Biochemist: The target is a DUF4126 domain-containing protein from a Chloroflexia bacterium.

Target sequence: MGIQRATLRNLSGSALIGVASGYLSMTGVATLLTVTPQKRLPGFLRSPWVSRGAQAIAGGEWFGNAFLTSAPSRTSPPLLAGRIAFGAASAALLARSRGRSIGLPVVIGGAGGALGSKVSHDSRAVLARHVPDPLVGWAENALAAGLSVAATRK

Starting minibinder: QHIATTAPFALVGLIAVDDADLGDDEKKEKIEEILSEARAEMAEIIENGEVASPDDYHLYGFFQHQ

In silico complex, binder last:
């Protein structure tokens, strides 16, 4: 595996986990804290309570996404900024857990968060006309989880 | 201002400090500085009633236990 191919895998992981965070802001971080061995995490994140807290926040977000449809738009400026930041944080954590530079991953993860927020918002608006909204929400939950897991395998 | 914005920006800063070529004591000092500032900002957002969702309280709690 050449250096160019390893770099592309790392950056694709940043993009995937960023996009996942755009769909559900906490899912990328929670996935990383769940699957990453404790010794590969930054010291301030090495605690079972940290990973369990992240899982609870992500779970609450999943529940709200499926059943609480009156939430403010994920593309409104404050919520979009949060999803960009969560995408950046997720990508930074992924790169850090691999001993890689975080600079470019932060940028790609943030861009992924913006893209994921926009795409999920627009696709949900279309799909909800044809499919019950809670089912669209669960499909989004599954997609965000799948993208996050895929990112960890890059 | 929103906690859903403050929390992840603080997290990026914490990861950046952890990645930096600094001594352990310097990292600890800077991490505590970022946590202190994030906690203060979140407390202000809560006090001003600017909470957007129930998850905002969980994010605040998450940062209180670091």

Structural biologist: All structures and outcomes here are computed, not measured, so real binding may differ.

Biochemist: What does isoleucine in place of Gly61, in the binder's third helix, do?

Structural biologist: The glycine has no steady target contact. Predicted binding is improved, and the mutation joins the parent sequence. Isoleucine makes no lasting contact either, so contacts don't explain the gain.

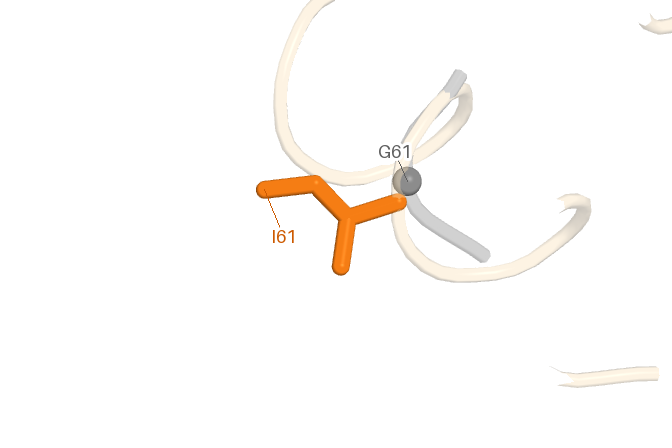
Isoleucine (orange) in place of Gly61 (gray), with no target residue (blue in close-ups) near enough to draw. In every panel, a dashed line is a polar contact in that particular model; the discussion ignores those that don't recur across predictions.

Biochemist: And glutamine in place of Asp55, in that helix?

Structural biologist: Asp55 touches target Ile57 and hydrogen-bonds to the backbone of target Glu61, near its like charge. Predicted affinity is lower. Glutamine bonds to target Ser25 and Glu61, but binder Thr5, Pro8 and Leu59 lose contacts, which may outweigh that.

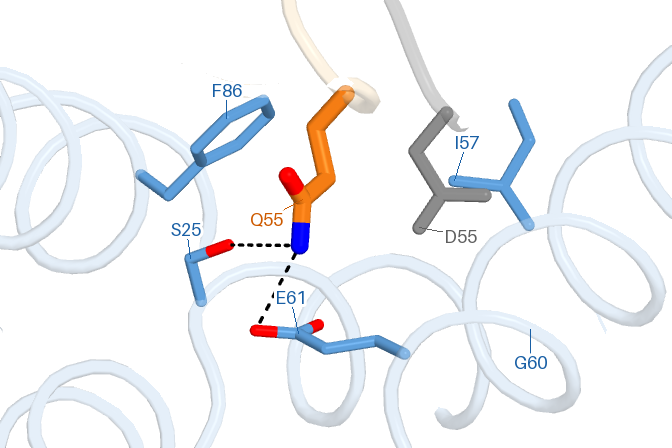
Glutamine in place of Asp55, with target Ser25, Ile57 and Glu61.

Biochemist: In the second helix, what about methionine in place of both Ile31 and Leu35, and glutamate in place of Ala40?

Structural biologist: Only Ile31 contacts the target, at Phe44. Predicted binding is reduced. Met31 keeps that contact and the others add none; losses at binder Pro8, Asp19 and Asp55 suggest an indirect cost.

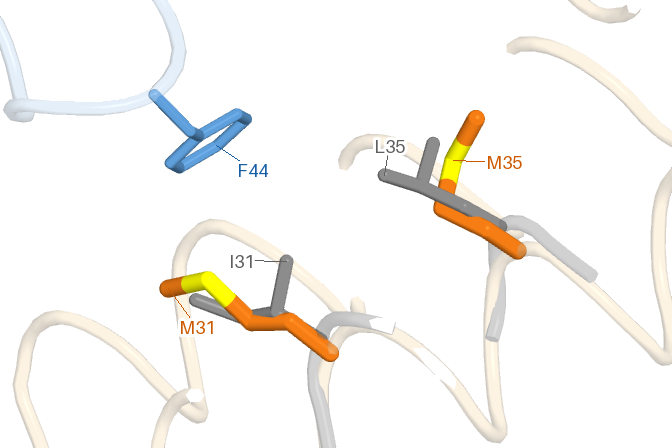
Methionines in place of Ile31 and Leu35, with target Phe44.

Biochemist: Serine in place of first-helix Phe9, methionine in place of Leu35, and leucine in place of terminal Gln66?

Structural biologist: Phe9 rests on target Ala85, Leu35 has no steady partner, and Gln66 grazes target Phe44, Leu45 and Val50. Predicted affinity is much higher, and all three are kept. Met35 reaches target Phe44 and Leu66 settles on Val50. Added hydrophobic packing probably helps, though no single mutation can be credited.

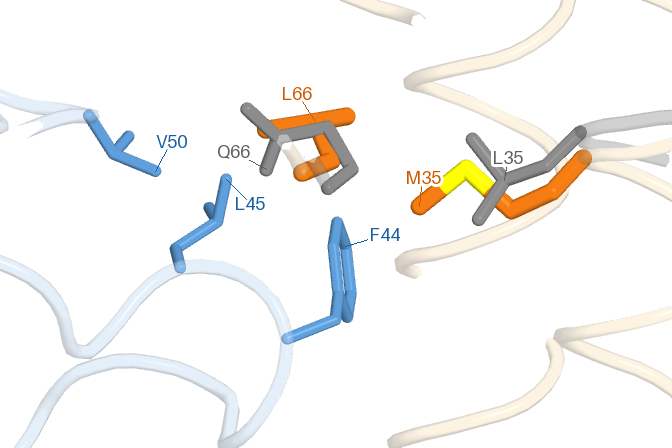
Leucine in place of Gln66 and methionine in place of Leu35, with target Phe44, Leu45 and Val50.

Biochemist: Along the first helix, glutamine in place of Thr5, methionine in place of Val12, and glutamate in place of Asp19?

Structural biologist: Thr5 skims the target around Ala81, Val12 sits on its Ala88 and Ala89, and Asp19 forms a salt bridge with its Arg96. Predicted binding is greatly reduced. The new residues reach target Ala81, Val106 and Ile102, but the bridge disappears and binder Met35 leaves target Phe44. Longer side chains may fit poorly here.

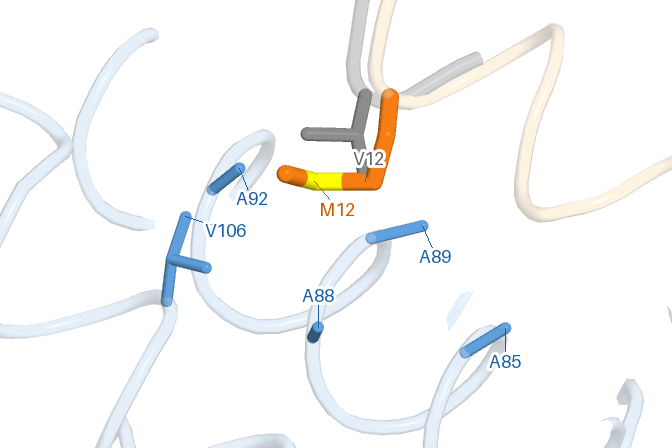
Methionine in place of Val12, with target Ala88, Ala89 and Val106.

Biochemist: And glutamate in place of Asp19 alone?

Structural biologist: Starting from that same salt bridge, predicted binding is essentially unchanged, so aspartate stays. A hydrogen bond to the backbone of target Ile102 may offset the lost bridge. This points to Gln5 or Met12 in the previous loss.

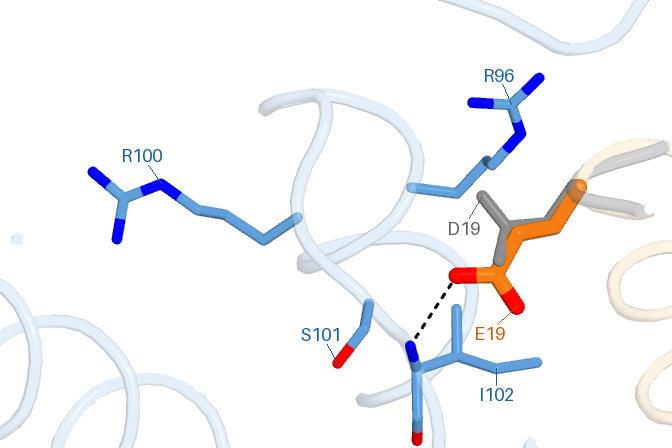
Glutamate in place of Asp19, with target Arg96 and Ile102.

Biochemist: What of phenylalanine in place of Ala16, proline in place of Ile31, and asparagine in place of Leu66?

Structural biologist: Ala16 and Ile31 brush target Ile102 and Phe44, respectively, while Leu66 lies against its Val50. Predicted affinity is far lower, with no reliable placement of the binder. Proline may break the second helix, and asparagine gives up hydrophobic surface.

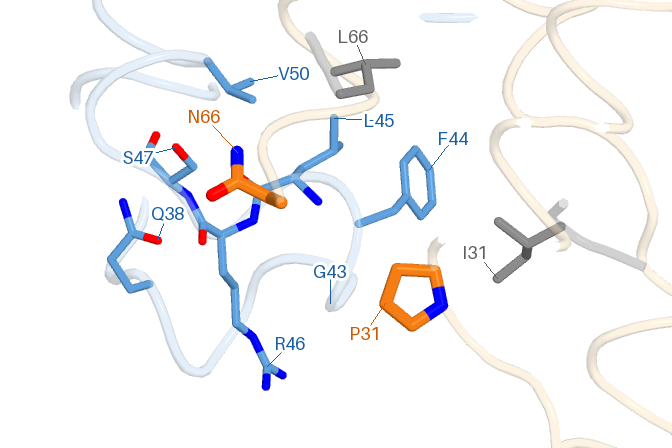
Asparagine in place of Leu66 and proline in place of Ile31, overlaid on the parent pose by target Phe44 and Val50.

Biochemist: Near the binder's end, phenylalanine in place of Leu59, leucine in place of Phe62, and isoleucine in place of Leu66?

Structural biologist: Leu59 spans target Ile57 and Phe86; Phe62 covers target Met26, Val50, Gly53, Ala54 and Ile57; Leu66 also meets Val50. Predicted binding is sharply reduced. Leu62 keeps the same partners, but Phe59 disengages and Ile66 moves to target Phe44, suggesting that shape matters as well as hydrophobicity.

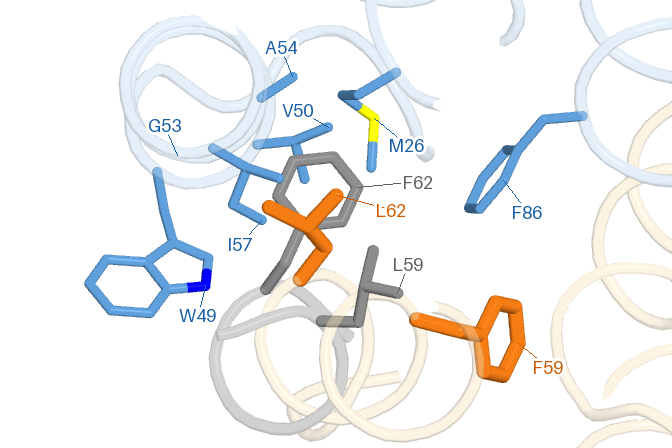
Leucine in place of Phe62 and phenylalanine in place of Leu59, with target Val50, Ile57 and Phe86.

Biochemist: Aspartate in place of Leu14, arginine in place of Phe62, and phenylalanine in place of Leu66?

Structural biologist: First-helix Leu14 leans on target Phe44, and the others cover the target's Val50 patch. This design has much lower predicted affinity and no dependable pose. Putting charges against nonpolar surfaces is a plausible cause.

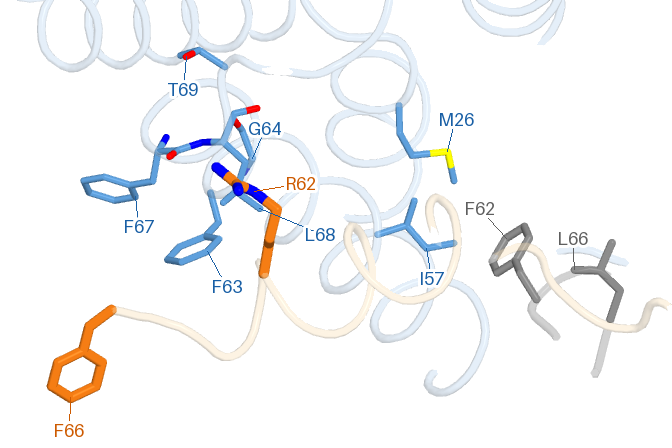
Arginine in place of Phe62 and phenylalanine in place of Leu66, overlaid on the parent pose with target Met26, Ile57 and Phe67.

Biochemist: How about tyrosine in place of Pro8?

Structural biologist: This first-helix proline nestles against target Ala85 and Phe86. Predicted binding is greatly reduced. Tyrosine additionally reaches target Met26 and Ala89, but binder Met35 and Leu59 lose contacts, as if the ring wedges the surfaces apart.

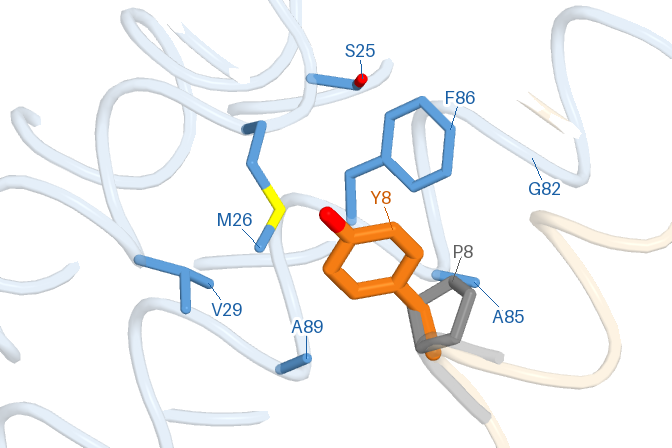
Tyrosine in place of Pro8, with target Met26, Ala85, Phe86 and Ala89.

Biochemist: Phenylalanine in place of both Ala7 and His58, with glutamine in place of Asp55?

Structural biologist: Ala7 lacks a steady partner, His58 touches target Ile57, and Asp55 sits near negatively charged target Glu61. Predicted affinity is higher, making this the parent sequence. Phe7 meets target Met26 and Phe86, while Gln55 and Phe58 contact Ile57. Aromatic packing and less repulsion may help, but Gln55 alone was unfavorable in an earlier parent.

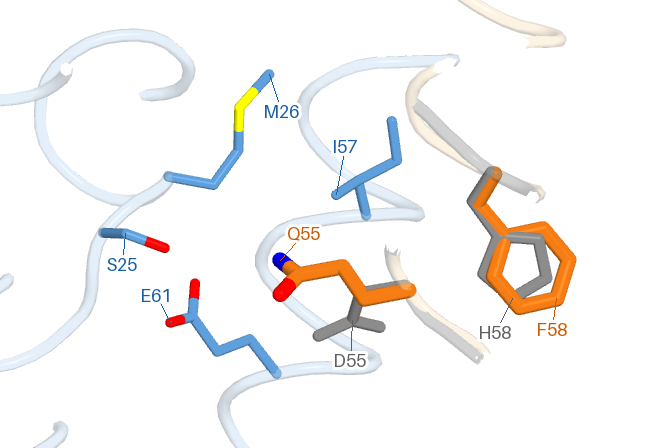
Glutamine in place of Asp55 and phenylalanine in place of His58, with target Ile57 and Glu61.

Biochemist: Aspartate in place of Ser9, lysine in place of Gln55, and leucine in place of Phe62?

Structural biologist: Ser9 grazes target Ala85, Gln55 touches target Ile57, and Phe62 lies along that same target helix. Predicted binding is about unchanged, and the parent stays. Lys55 forms a salt bridge with target Glu61 and Leu62 adds target Trp49, without evident net benefit.

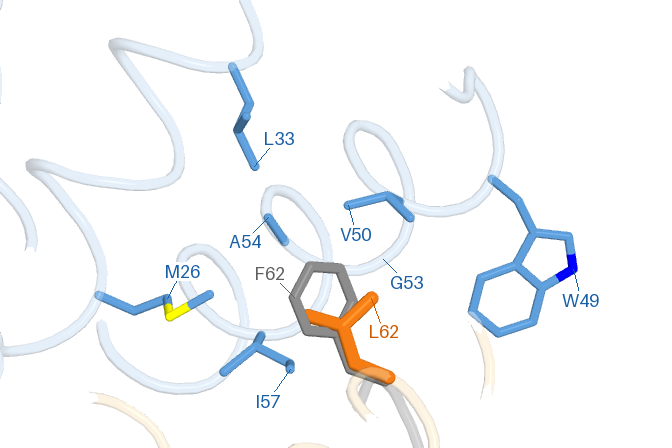
Leucine in place of Phe62, with target Trp49, Val50 and Ile57.

Biochemist: What does tyrosine in place of first-helix Asp18 do?

Structural biologist: Asp18 touches target Pro42 and holds target Arg96 through a salt bridge and a backbone hydrogen bond. Predicted binding is reduced. Tyrosine lies along target Pro42 to Phe44 and bonds to the latter's backbone, apparently too little to replace the Arg96 interactions.

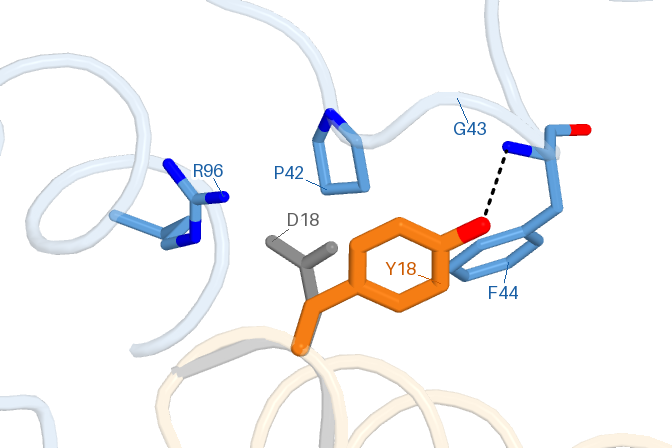
Tyrosine in place of Asp18, with target Pro42, Phe44 and Arg96.

Biochemist: Leucine in place of Ile15, asparagine in place of Asp18, and phenylalanine in place of Leu66?

Structural biologist: Ile15 fits among target Ala92, Leu93, Arg96 and Ile102, while Asp18 and Leu66 hold target Arg96 and Val50. Predicted affinity is far lower. The binder docks differently, with Phe66 taking Ile15's former site, Leu15 on target Val107 and Asn18 skimming target Leu104. Weakened first-helix anchoring may allow this.

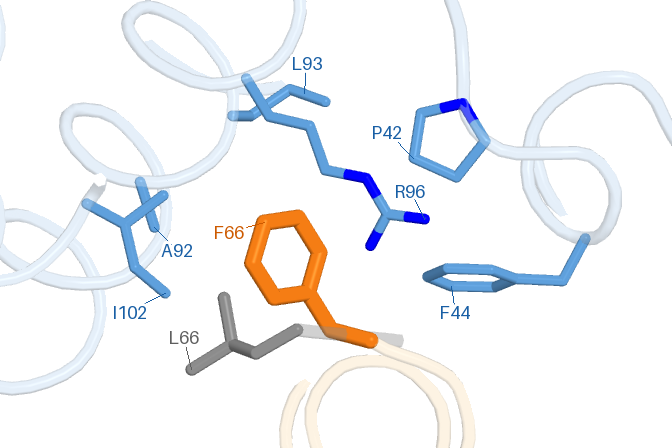
Phenylalanine in place of Leu66, with the parent overlaid on the new pose near target Phe44, Leu93 and Arg96.

Biochemist: Glycine in place of Ser9, lysine in place of Leu11, and asparagine in place of Asp18?

Structural biologist: On the target, Ser9 brushes Ala85, Leu11 covers Ala89 and Asp18 pairs with Arg96. Predicted binding is severely reduced, leaving the pose uncertain. A looser helix, a buried charge and a missing salt bridge could each contribute.

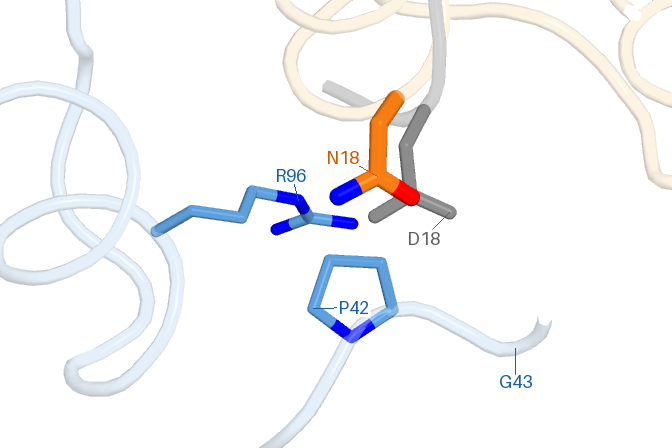
Asparagine in place of Asp18, overlaid on the parent pose with target Pro42 and Arg96.

Biochemist: And asparagine in place of His2, glycine in place of Ser9, and proline in place of Leu11?

Structural biologist: His2, in the opening loop, touches target Pro78; the others face target Ala85 and Ala89. Again predicted affinity is much lower, and no trustworthy pose emerges. Glycine and proline probably destabilize the first helix.

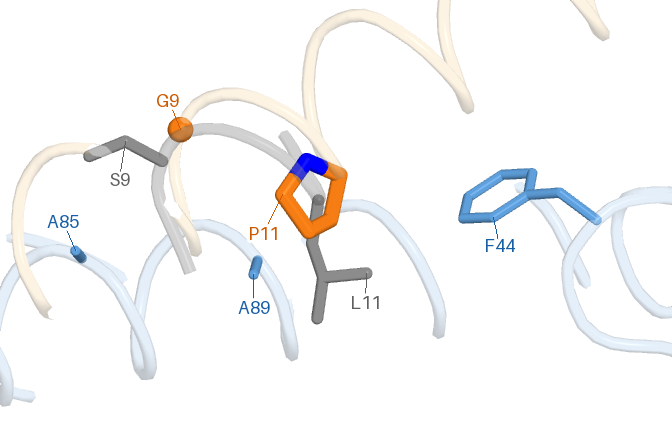
Proline in place of Leu11 and glycine in place of Ser9, with target Phe44, Ala85 and Ala89.

Biochemist: What about tyrosine in place of Leu59?

Structural biologist: This third-helix leucine bridges target Ile57 and Phe86. Predicted binding is effectively unchanged, so leucine stays. Tyrosine keeps both contacts, which suggests that ring size alone doesn't explain the loss in the Phe59 design.

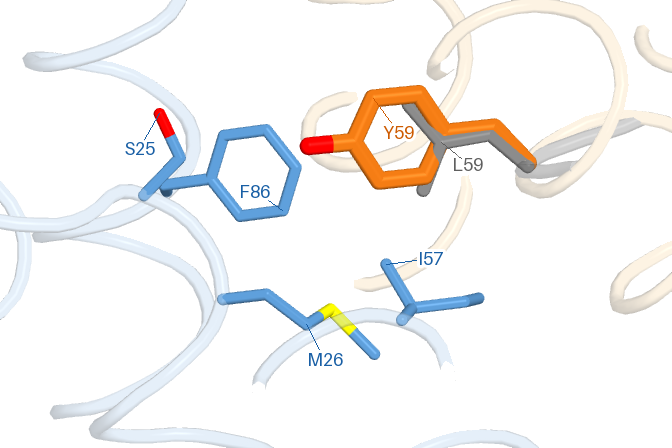
Tyrosine in place of Leu59, with target Ile57 and Phe86.

Biochemist: Phenylalanine in place of Ala4, arginine in place of Pro8, and tryptophan in place of Leu66?

Structural biologist: Ala4 lightly touches target Gly82 and Phe86, Pro8 meets target Ala85 and Phe86, and Leu66 covers target Val50. Predicted binding is greatly reduced, with no well-defined docking. The added bulk and charge may not fit.

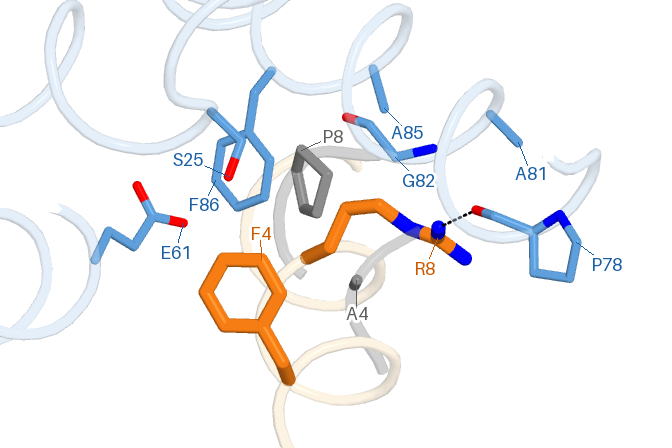
Arginine in place of Pro8 and phenylalanine in place of Ala4, with target Gly82, Ala85 and Phe86.

Biochemist: And lysine in place of Leu66?

Structural biologist: The leucine rests on target Val50. Predicted affinity is much lower. The pose shifts, Lys66 forms a salt bridge with target Asp133, and binder Met35 leaves target Phe44. The hydrophobic terminus seems to help position the binder.

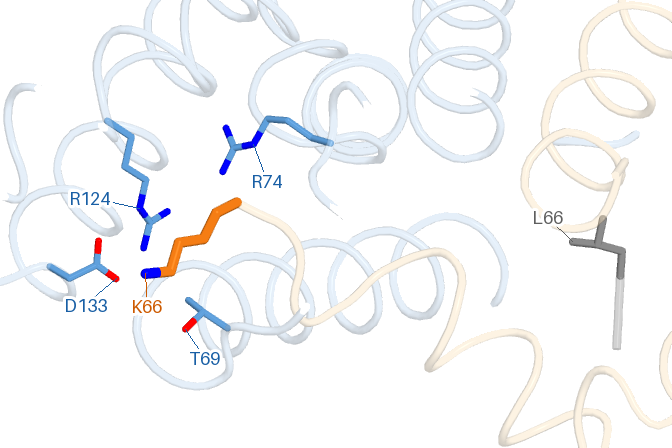
Lysine in place of Leu66, with the parent overlaid on the new pose near target Arg74, Arg124 and Asp133.

Biochemist: Which design is best overall?

Structural biologist: The one carrying Phe7, Ser9, Met35, Gln55, Phe58, Ile61 and Leu66, whose predicted affinity is far higher than the starting binder's.

Its sequence: QHIATTFPSALVGLIAVDDADLGDDEKKEKIEEIMSEARAEMAEIIENGEVASPQDYFLYIFFQHL

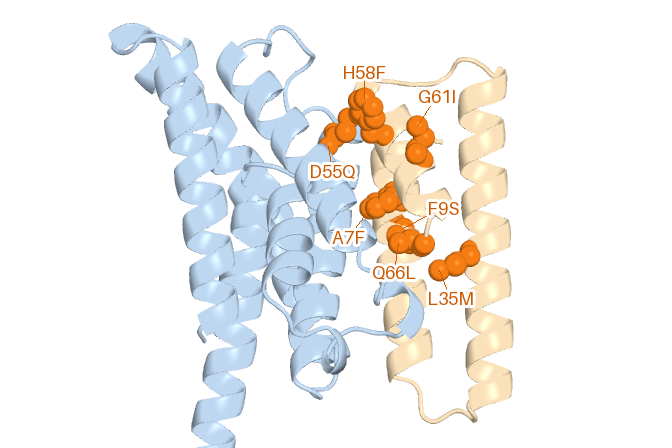
The final complex, with the target pale blue, the binder pale orange and the mutated side chains as orange spheres.

Biochemist: So what does this target want from a binder?

Structural biologist: The predictions favor a closely fitted hydrophobic face with an acidic edge. In the first helix, that means aromatic Phe7 and compact Pro8 against target Phe86, aliphatic Leu11, Val12 and Ile15 along target Ala88 to Leu93, and Asp18 paired with target Arg96. Binder position 19 accepts either acid.

They also favor nonpolar Leu14 and Met35 on target Phe44, hydrophobic residues at binder positions 58, 59 and 62 around target Ile57, and Leu66 on target Val50. Positions 59 and 62 can take aliphatic or aromatic side chains, depending on context.

They disfavor bulk at position 8, losing the acid at 18 and lysine at 66. Less certainly, since those mutations come in groups, they disfavor new helical prolines and charges on the hydrophobic face. Extra contacts do not ensure better predicted binding when existing ones are given up.